# Stepwise mutation of a minibinder against cytokinin riboside 5'-monophosphate phosphoribohydrolase

Target sequence: MQRPADPHSSLSRRTGPYPGPVNICVFLSAADLDERCTRPAREFAQLLGKGGHTLVWGGSDVGLMKVVADGVQEAGGRLLGVSVEFLAAKARRSADEMVIAPDLAERKRLLLEKADAVVIMVGGTGTLDEATEILELKKHGHTDKPVVLLNTAGFHDGLKAQFRRMEDEGFLPRALTDLVFFAEEPVGALACLEESQGTQGLAPALPRVATPGTHARRTGRPPT

Starting minibinder sequence: GDDDDDDLTLEERRERLEEKKRALAYAFAIDWVLRQKARKAMRDDDMSEEQKRKLRRKLRRQLKELEEWEEEIDEEEEELERQ

The two are predicted to dock like this:
């Protein structure tokens, strides 16, 4: 018996030529935040962990960093922390690996070196610094890693507008859509990263528009 | 649109809307990745001009379908917010 069409469920089961677990670096706030920020971050973390991936993150066991590390580990994923000497006391003890860098510059370098893909969540100027560094590396061709901005509650709309302005005025040597994907939901962020690692051909089927399970119907709008 | 929506509570309709938004978000992610792979293939591979034209047409058609889907979801969300 074939299940009703549920494109989210099908793809979260990794039915294509998925290359296996990957290291996903997450740049994010360490602040204590409310549910509007923590719920999408936990959802992303749970999807990452269920996929069997490794979280690469700043290593701290506080605030939003703790929310994400908890979600990954509880869902069966691995934790690779890269902390720094002056924050070592905050390093998460349950991480599968923890590297202590001598300074913030080396911490950032190691985070990017260990990552196969990058997700940027909500955060302050430190998160923005990390985001612009990976985009600068992509701009110069030093990496081709997928970069996703998880646009929780429109948090990155201002950054998107600024990047579009840079593109329109000729300051980006590559199209904005080549450098970064803005994901509006956690499921889209993870799907982007997983599918970017796949070897599947150029014509993967797009999921059909359907209500989950009991109400899926064909409409006058074809799915192609 | 969907006739079954008339039987749902407001909370059930909101839940269905969020599921549709997640499905759309997933589809946009797949579309984005496909576009990256297509750009690379057109640059690095020996595709004929006919093959490139066919691929571009397919990608445009797929994106248009996603944008129409997004418009439907946006309209449904506005309607629910008025209630």
């Amino acid at each position: 018996m074939q299940r009703p069409a549920d494109p989210h469920s099908s793809l979260s089961r990794r039915t294509g030529p998925y290359p296996g677990p990957v290291n996903i670096c997450v740049f994010l706030s360490a602040a204590d935040l409310d549910e509007r920020c923590t719920r999408p971050a936990r959802e992303f973390a749970q999807l990452l962990g269920k996929g069997g991936h490794t979280l690469v993150w700043g290593g701290s066991d506080v605030g939003l960093m703790k929310v994400v590390a908890d979600g990954v580990q509880e869902a069966g994923g691995r934790l690779l922390g890269v902390s720094v000497e002056f924050l070592a006391a905050k390093a998460r003890r349950s991480a599968d690996e923890m590297v202590i860098a001598p300074d913030l510059a080396e911490r950032k370098r190691l985070l990017l070196e260990k990552a196969d893909a990058v997700v940027i969540m909500v955060g302050g100027t430190g998160t923005l610094d990390e985001a612009t560094e990976i985009l600068e590396l992509k701009k110069h061709g030093h990496t081709d890693k997928p970069v996703v901005l998880l646009n929780t509650a429109g948090f990155h709309d201002g950054l998107k507008a600024q990047f579009r302005r840079m593109e329109d005025e000729g300051f980006l040597p590559r199209a904005l859509t080549d450098l970064v994907f803005f994901a509006e939901e956690p499921v889209g962020a993870l799907a982007c990263l997983e599918e970017s690692q796949g070897t599947q051909g150029l014509a993967p089927a797009l999921p059909r528009v359907a209500t989950p399970g009991t109400h899926a119907r064909r409409t006058g709008r074809p799915p192609t | 649109g969907d006739d079954d929506d008339d039987d749902l509570t407001l909370e059930e309709r909101r839940e269905r809307l969020e599921e549709k938004k997640r499905a759309l978000a997933y589809a946009f992610a797949i579309d984005w990745v496909l576009r990256q792979k297509a750009r690379k293939a057109m640059r690095d591979d020996d595709m004929s001009e006919e093959q490139k034209r066919k691929l571009r047409r397919k990608l445009r058609r797929q994106l248009k379908e996603l944008e129409e889907w997004e418009e439907e979801i946006d309209e449904e969300e506005e309607e629910l917010e008025r209630q």

All structures and effects on binding described here were predicted computationally, and none was measured.

## Step 1. V33T

The V33T mutation was computed to be unfavorable. In the binder's second helix, Val33 had packed against Cys192 and Glu195 of a target helix, whereas threonine reached only Glu195. The binder shifted, its Ala29 leaving target Ala191 and its Trp32 meeting target Pro146. Threonine resembles valine in shape but replaces a methyl group with a hydroxyl, which probably suited the nonpolar surface around the cysteine less well. The parent sequence was kept.

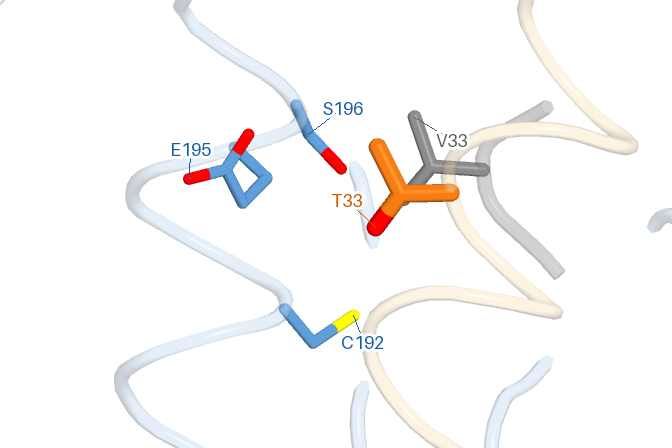
V33T near target Cys192, Glu195 and Ser196, with the old side chain in gray, the new one in orange and target residues in blue. In every panel, a dashed line is a polar contact in that particular model; some don't hold up in repeat predictions, and the text doesn't count them.

## Step 2. F28W/E68D/E72F

F28W/E68D/E72F was computed to be neutral. Trp28, in the binder's second helix, lay against target Phe181 as phenylalanine had, preserving an aromatic pairing. In the third helix, position 68 had no stable partner as either acid, while Phe72 made new contacts with target Pro222 and Pro223, near the C terminus. Binder Leu55 also reached target Leu202 as the pose moved. The extra packing brought no net predicted gain, and the parent sequence stood.

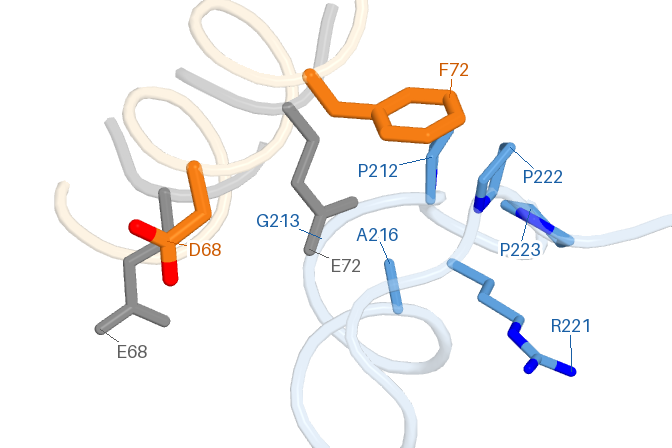
E72F and E68D, shown with target residues including Arg221, Pro222 and Pro223.

## Step 3. A23E/A25S/R61E

Together, A23E/A25S/R61E were computed to be favorable. In the binder's second helix, Ala25 had simply rested against target Glu185, a loop residue. Ser25 kept that contact and added a hydrogen bond to the Glu185 backbone in an adjusted pose. Glu23 only grazed target Pro4, where alanine had made no lasting contact, and position 61 in the third helix had no regular partner before or after.

A small hydroxyl side chain can reach a nearby backbone while demanding little extra room, making serine the most plausible contributor, although this step did not separate the mutations. The triple mutant became the parent sequence.

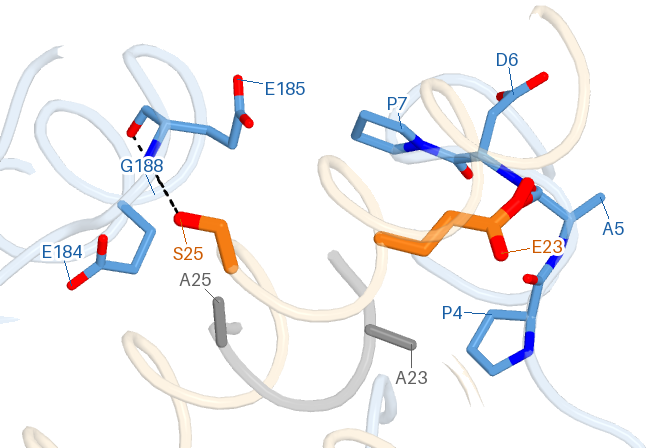
A25S and A23E, shown with target Pro4 to Pro7, Glu184, Glu185 and Gly188.

## Step 4. S25K/A29G/E65V

S25K/A29G/E65V was computed to be strongly unfavorable. No reliable binding arrangement emerged, so new contacts could not be assigned. In the parent sequence, binder Ser25 had bonded to the target Glu185 backbone, and binder Ala29 had nestled among target Phe181, Gly188, Ala191 and Cys192. Glu65, in the third helix, had lacked a stable partner. Lysine may have been too long for the serine's site, while glycine removed a packing methyl group and tends to destabilize helices. Either could explain the result, and the mutations were discarded.

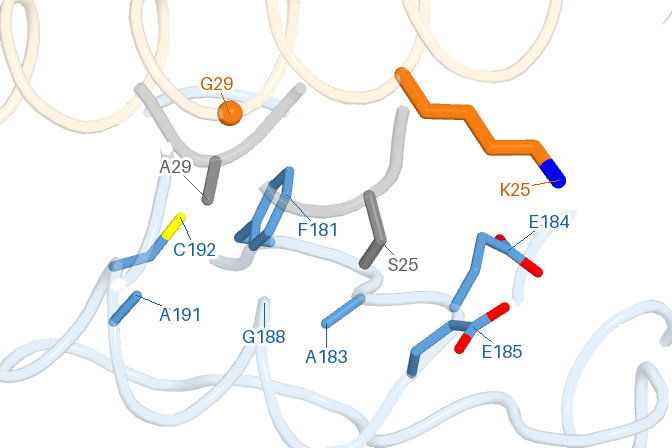
A29G and S25K, shown with target residues including Phe181, Glu185, Gly188, Ala191 and Cys192.

## Step 5. S25M/D46Q/L55W

The computed effect of S25M/D46Q/L55W was strongly unfavorable. Binder Met25 still touched target Glu185 but lacked the backbone hydrogen bond. The binder moved, with Arg22 losing its packing on target Glu185 and Ala29 leaving target Gly188. Binder position 46, in a loop, remained free of the target.

New contacts did not compensate: binder Trp55, unlike the leucine it replaced, packed on target Leu202 and Leu206, and binder Arg43 formed a salt bridge with target Asp144. The losses clustered around position 25, suggesting that methionine pried the helix away there. The parent sequence was retained.

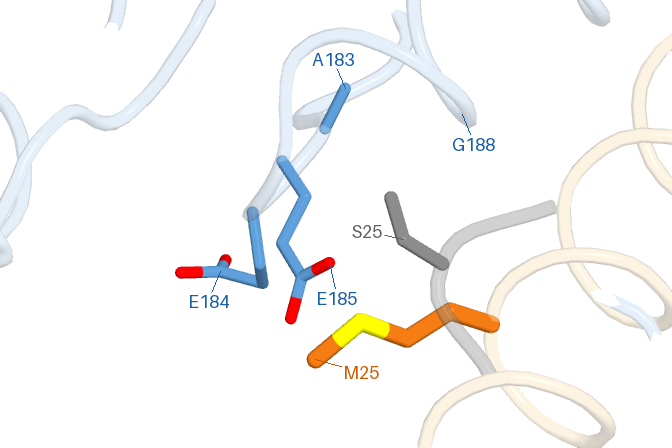
S25M beside target Ala183, Glu184, Glu185 and Gly188.

## Step 6. E72D

E72D was computed to make little difference. Glu72, in the binder's third helix, had had no consistent partner, whereas the shorter aspartate formed a salt bridge with target Arg217 in a shifted pose. An exposed ion pair near a chain end competes with water and may contribute little. The mutation was not adopted.

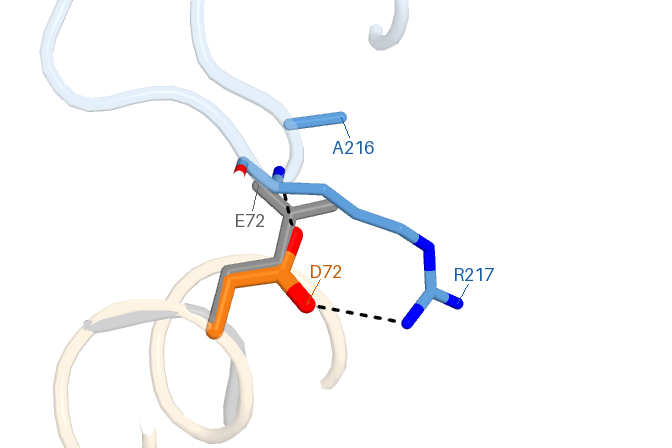
E72D near target Ala216 and Arg217, with the old binder superimposed on the new pose.

## Step 7. D2Y

Introducing D2Y was computed to be neutral. Neither aspartate nor tyrosine at this position in the binder's first helix made lasting contact with the target, despite some movement of the pose. The aromatic ring apparently had nothing to pack against, and the parent sequence was unchanged.

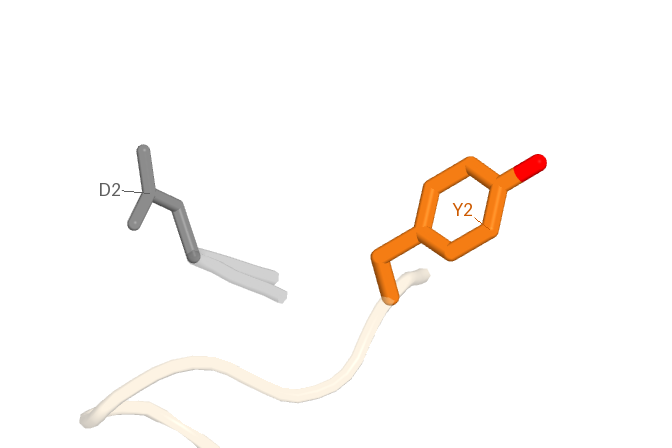
D2Y, with the old binder superimposed on the new pose and no target residue near enough to draw.

## Step 8. K40R/L55A/K58Y

The combination K40R/L55A/K58Y was also computed to be neutral. Arg40, in the binder's second helix, preserved the salt bridge that lysine had made with target Asp144. In the third helix, position 55 stayed out of regular contact, while Tyr58 newly packed against target Pro207. Binder Met47 also met target Leu202 as the pose shifted. Aromatic rings often stack well on proline, but these additions gave no overall predicted benefit and were not carried forward.

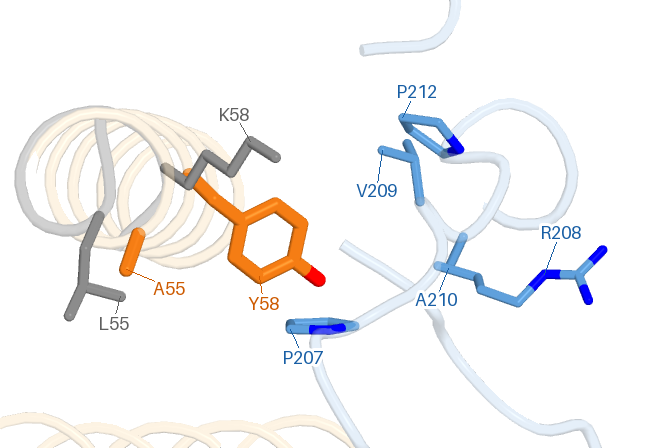
K58Y and L55A, shown with target Pro207 to Ala210 and Pro212.

## Step 9. L34M/A38V/L55N

For L34M/A38V/L55N, the computed outcome was essentially no change. Met34, in the binder's second helix, brushed target Leu202 as lightly as leucine had, a conservative exchange of nonpolar side chains. Binder positions 38 and 55 had no stable partners before or after. The pose moved without establishing new contacts, and the parent sequence remained.

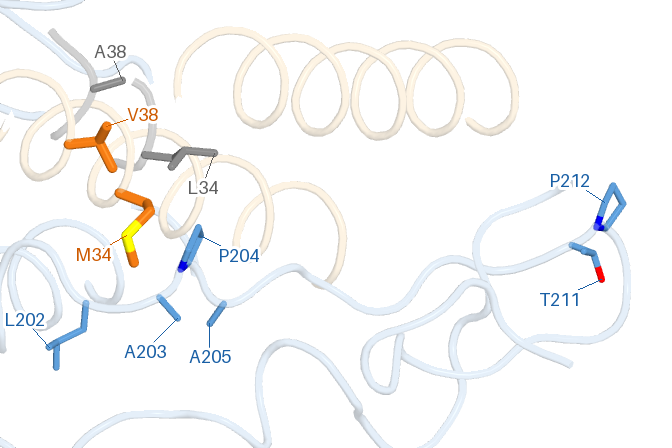
L34M and A38V, shown with target Leu202 to Ala205, Thr211 and Pro212.

## Step 10. E23A/S25D/K40R

E23A/S25D/K40R was computed to be strongly unfavorable. Binder Asp25 packed on target Glu184 and Glu185 and hydrogen-bonded to their backbone, but the pose shifted and binder Ala29 lost target Ala191. Binder position 23 traded a glancing contact with target Pro4 for one with Val209, and binder Arg40 kept the salt bridge to target Asp144.

K40R had been tolerated in step 8, which pointed toward the other mutations. Aspartate placed a negative charge beside the target's glutamates, and repulsion plausibly outweighed its hydrogen bonding, though the loss of binder Glu23 could not be excluded as a cause. The variant was dropped.

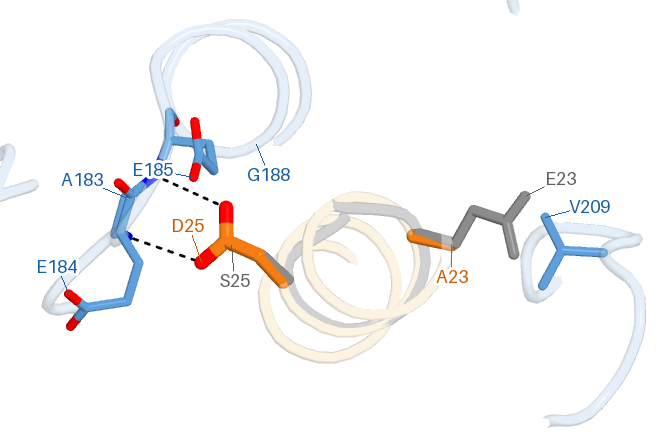
S25D and E23A, shown with target residues including Glu184, Glu185 and Val209, with the old binder superimposed on the new pose.

## Step 11. S25M

On its own, S25M was computed to be strongly unfavorable. Replacing the binder serine that had bonded to the target Glu185 backbone left no dependable pose. This mutation was therefore sufficient for a loss like that in step 5. Alanine and serine had both been accommodated here, whereas every variant with lysine, methionine or aspartate fared much worse, suggesting a tight site suited to a small, uncharged residue. Ser25 was kept.

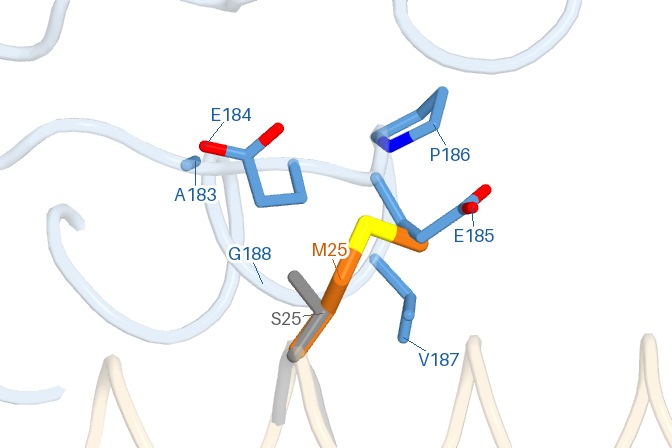
S25M beside target Ala183 to Gly188, with the variant superimposed on the earlier design's pose.

## Step 12. R43H

The R43H mutation was computed to be neutral. Position 43, in the binder's second helix, had no persistent target contact as arginine or histidine, although the pose moved. Its positive charge thus appeared dispensable, and the parent sequence stood.

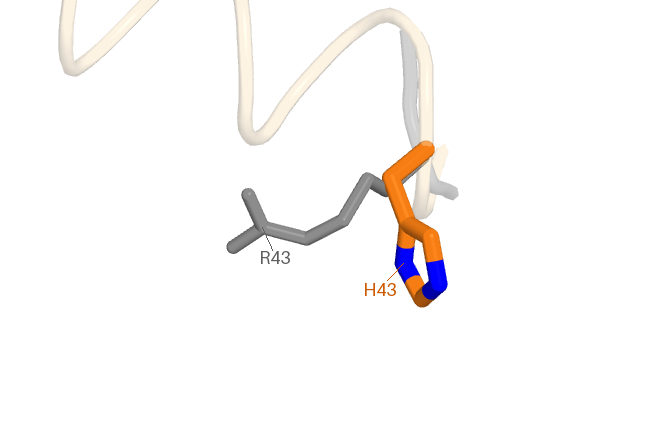
R43H, with the old binder superimposed on the new pose and no target residue within drawing range.

## Step 13. E19N

Little change was computed for E19N. Neither side chain at this site in the binder's second helix engaged the target consistently. Nearby, binder Arg22 gained a salt bridge to target Glu43 in the altered pose, but, as in step 6, a new ion pair brought no predicted advantage. The mutation was set aside.

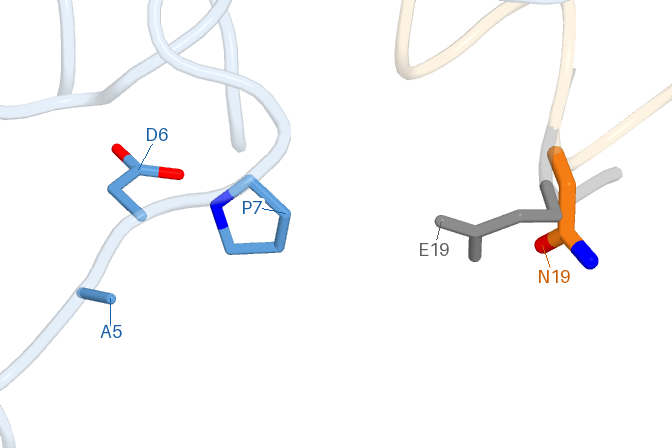
E19N near target Ala5, Asp6 and Pro7.

## Step 14. K21R/Y26I/K40N

K21R/Y26I/K40N was computed to be neutral overall. In the binder's second helix, Ile26 packed on target Val187 as well as Ala191, which tyrosine had already contacted. Binder Arg21 skimmed target Glu185 as lysine had, and binder Asn40 gave up the salt bridge with target Asp144. The pose shifted, easing the like-charge approach of binder Glu18 to target Glu185. Gains and losses may have cancelled, or each may have been small. The parent sequence was retained.

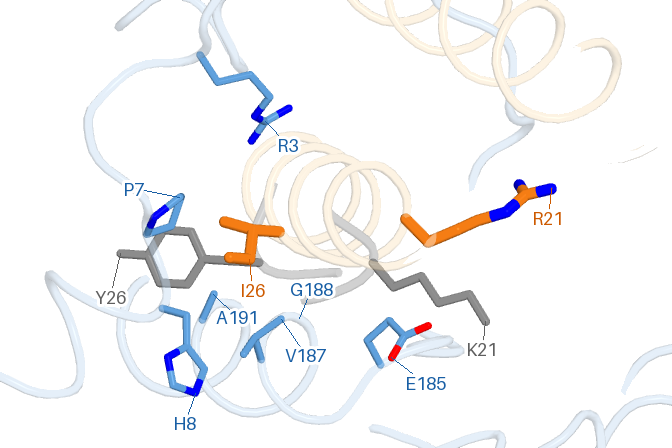
Y26I and K21R, shown with target residues including Glu185, Val187 and Ala191.

## Step 15. Y26V

Y26V was computed to be favorable. Where binder Tyr26 had packed on target Ala191, valine contacted Ser12, Val187 and Ala191. As the binder resettled, its Ala27 gained contacts with target Leu11 and Ser12, and its Ile30 also reached Ser12.

Removing the bulky ring probably let the target's N-terminal segment lie closer to the binder helix, while the branched side chain maintained nonpolar packing. The slightly larger isoleucine in step 14 had reached Val187 but not Ser12, although its accompanying mutations prevented a direct comparison. The Y26V variant became the parent sequence.

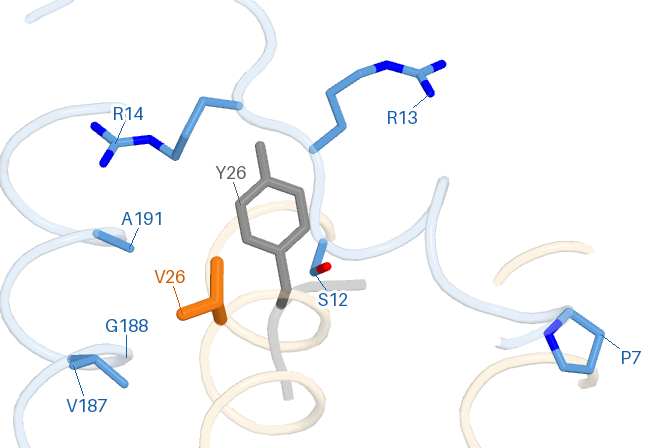
Y26V among target residues including Ser12, Val187 and Ala191.

## Step 16. R22E/V33A/L34R

R22E/V33A/L34R, all in the binder's second helix, was computed to be strongly unfavorable. Glu22 kept the arginine's contact with target Val187 but lost Glu185, which its negative charge may have repelled. Ala33 touched target Cys192, Glu195 and Ser196 as valine had, though with less side chain to offer. Arg34 exchanged leucine's packing on target Ala205 for a salt bridge with Glu195 and hydrogen bonds to Thr15 and the Arg13 backbone.

Binder Lys37 also paired with target Glu195, but in the shifted pose binder Ser25 lost both its hydrogen bond and its packing at target Glu185. The new polar contacts apparently could not replace that anchor, and the variant was rejected.

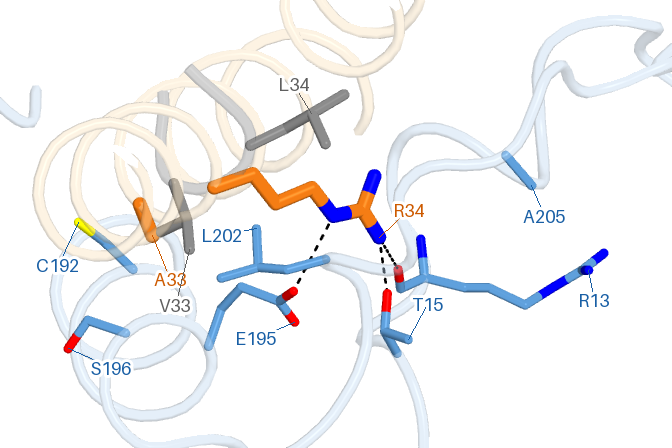
L34R and V33A, shown with target residues including Arg13, Thr15, Cys192, Glu195 and Ala205.

## Step 17. V33A/L34R/Q62Y

A strongly unfavorable effect was computed for V33A/L34R/Q62Y. Binder Ala33 retained valine's partners, while binder Arg34 left target Ala205, packed on Pro204 and Leu206, and again formed a salt bridge with Glu195. Tyr62, in the third helix, reached target Leu206, where glutamine had had no stable contact. Binder Ser25 once more lost its hydrogen bond to target Glu185, and binder Arg22 lost its packing there.

This recurrence without R22E implicated the shared V33A/L34R pair, which may have drawn the helix toward target Glu195 at the expense of Glu185. Neither member was tested alone. The parent sequence was kept.

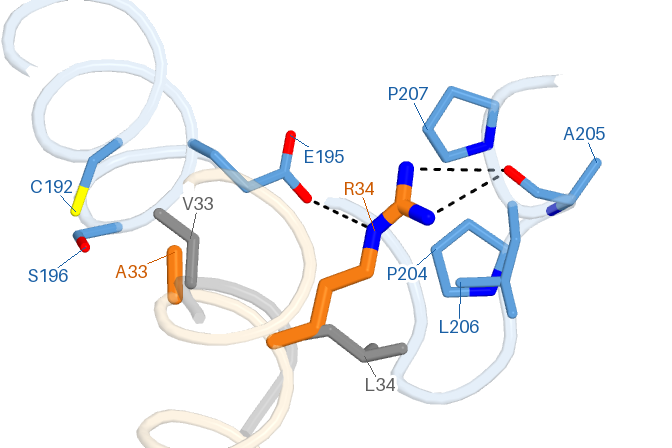
L34R and V33A, shown with target residues including Cys192, Glu195, Pro204 and Leu206, with the old binder superimposed on the new pose.

## Step 18. A38S

A38S was computed to be neutral. Ala38, in the binder's second helix, had made only marginal contact with target Leu202, and serine made no lasting contact. Little appeared to depend on this peripheral position, and the mutation was not adopted.

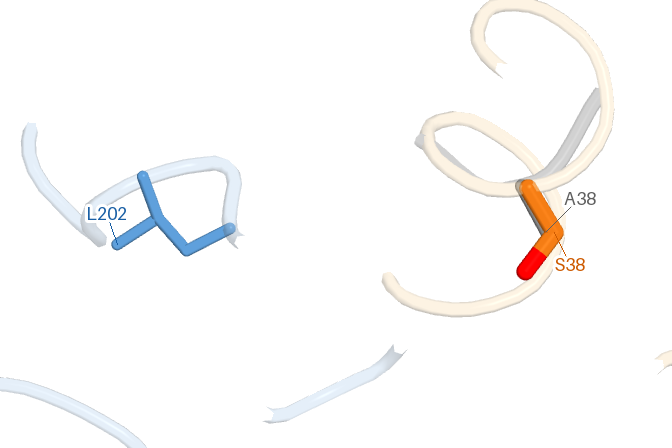
A38S near target Leu202.

## Final design and features favored by the predictions

The best design carried A23E/A25S/R61E from step 3 and Y26V from step 15. It was computed to be more favorable than the starting minibinder, and its interface was predicted with confidence.

Final sequence: GDDDDDDLTLEERRERLEEKKRELSVAFAIDWVLRQKARKAMRDDDMSEEQKRKLRRKLREQLKELEEWEEEIDEEEEELERQ

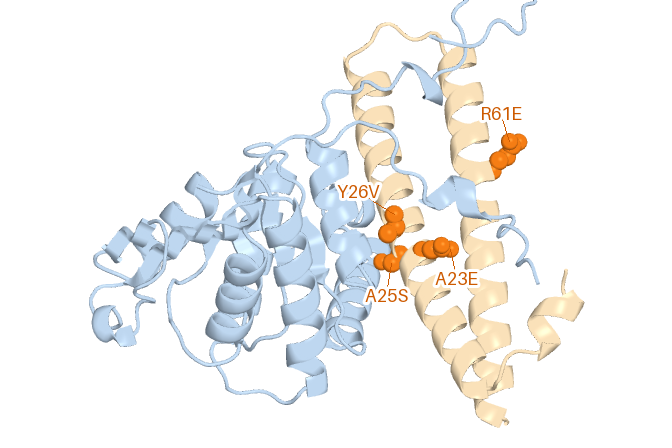
The final complex, with the target in pale blue, the binder in pale orange and side chains that differ from the start as orange spheres.

The binder's second helix carried most of the modelled interface. The predictions favored a small, uncharged residue at position 25, with serine bonding to the target Glu185 backbone, and a compact nonpolar valine at position 26, against target Ser12, Val187 and Ala191. They also supported keeping binder Ala29 against target Phe181, Gly188, Ala191 and Cys192, and binder Val33 against target Cys192, Glu195 and Ser196. Binder position 28 accepted either phenylalanine or tryptophan beside target Phe181, and position 34 accepted leucine or methionine.

Other contacts were present but never tested by mutation. Binder Trp32 packed on target Val180, Phe181 and Cys192 and, with binder Gln36, bonded to the target Thr177 backbone. Binder Arg39 paired with target Asp178, while binder Ala27, Ile30, Leu66 and Trp69 lay along the target's N-terminal segment.

The predictions disfavored long or charged side chains at binder position 25, threonine at position 33, and alanine at 33 combined with arginine at 34. Glycine at 29 and glutamate at 22 remained suspect, having appeared only alongside other mutations. Added peripheral salt bridges and aromatic contacts gave no net predicted benefit. The favored designs instead held the helix snugly against the target, from its Glu185 loop to Cys192.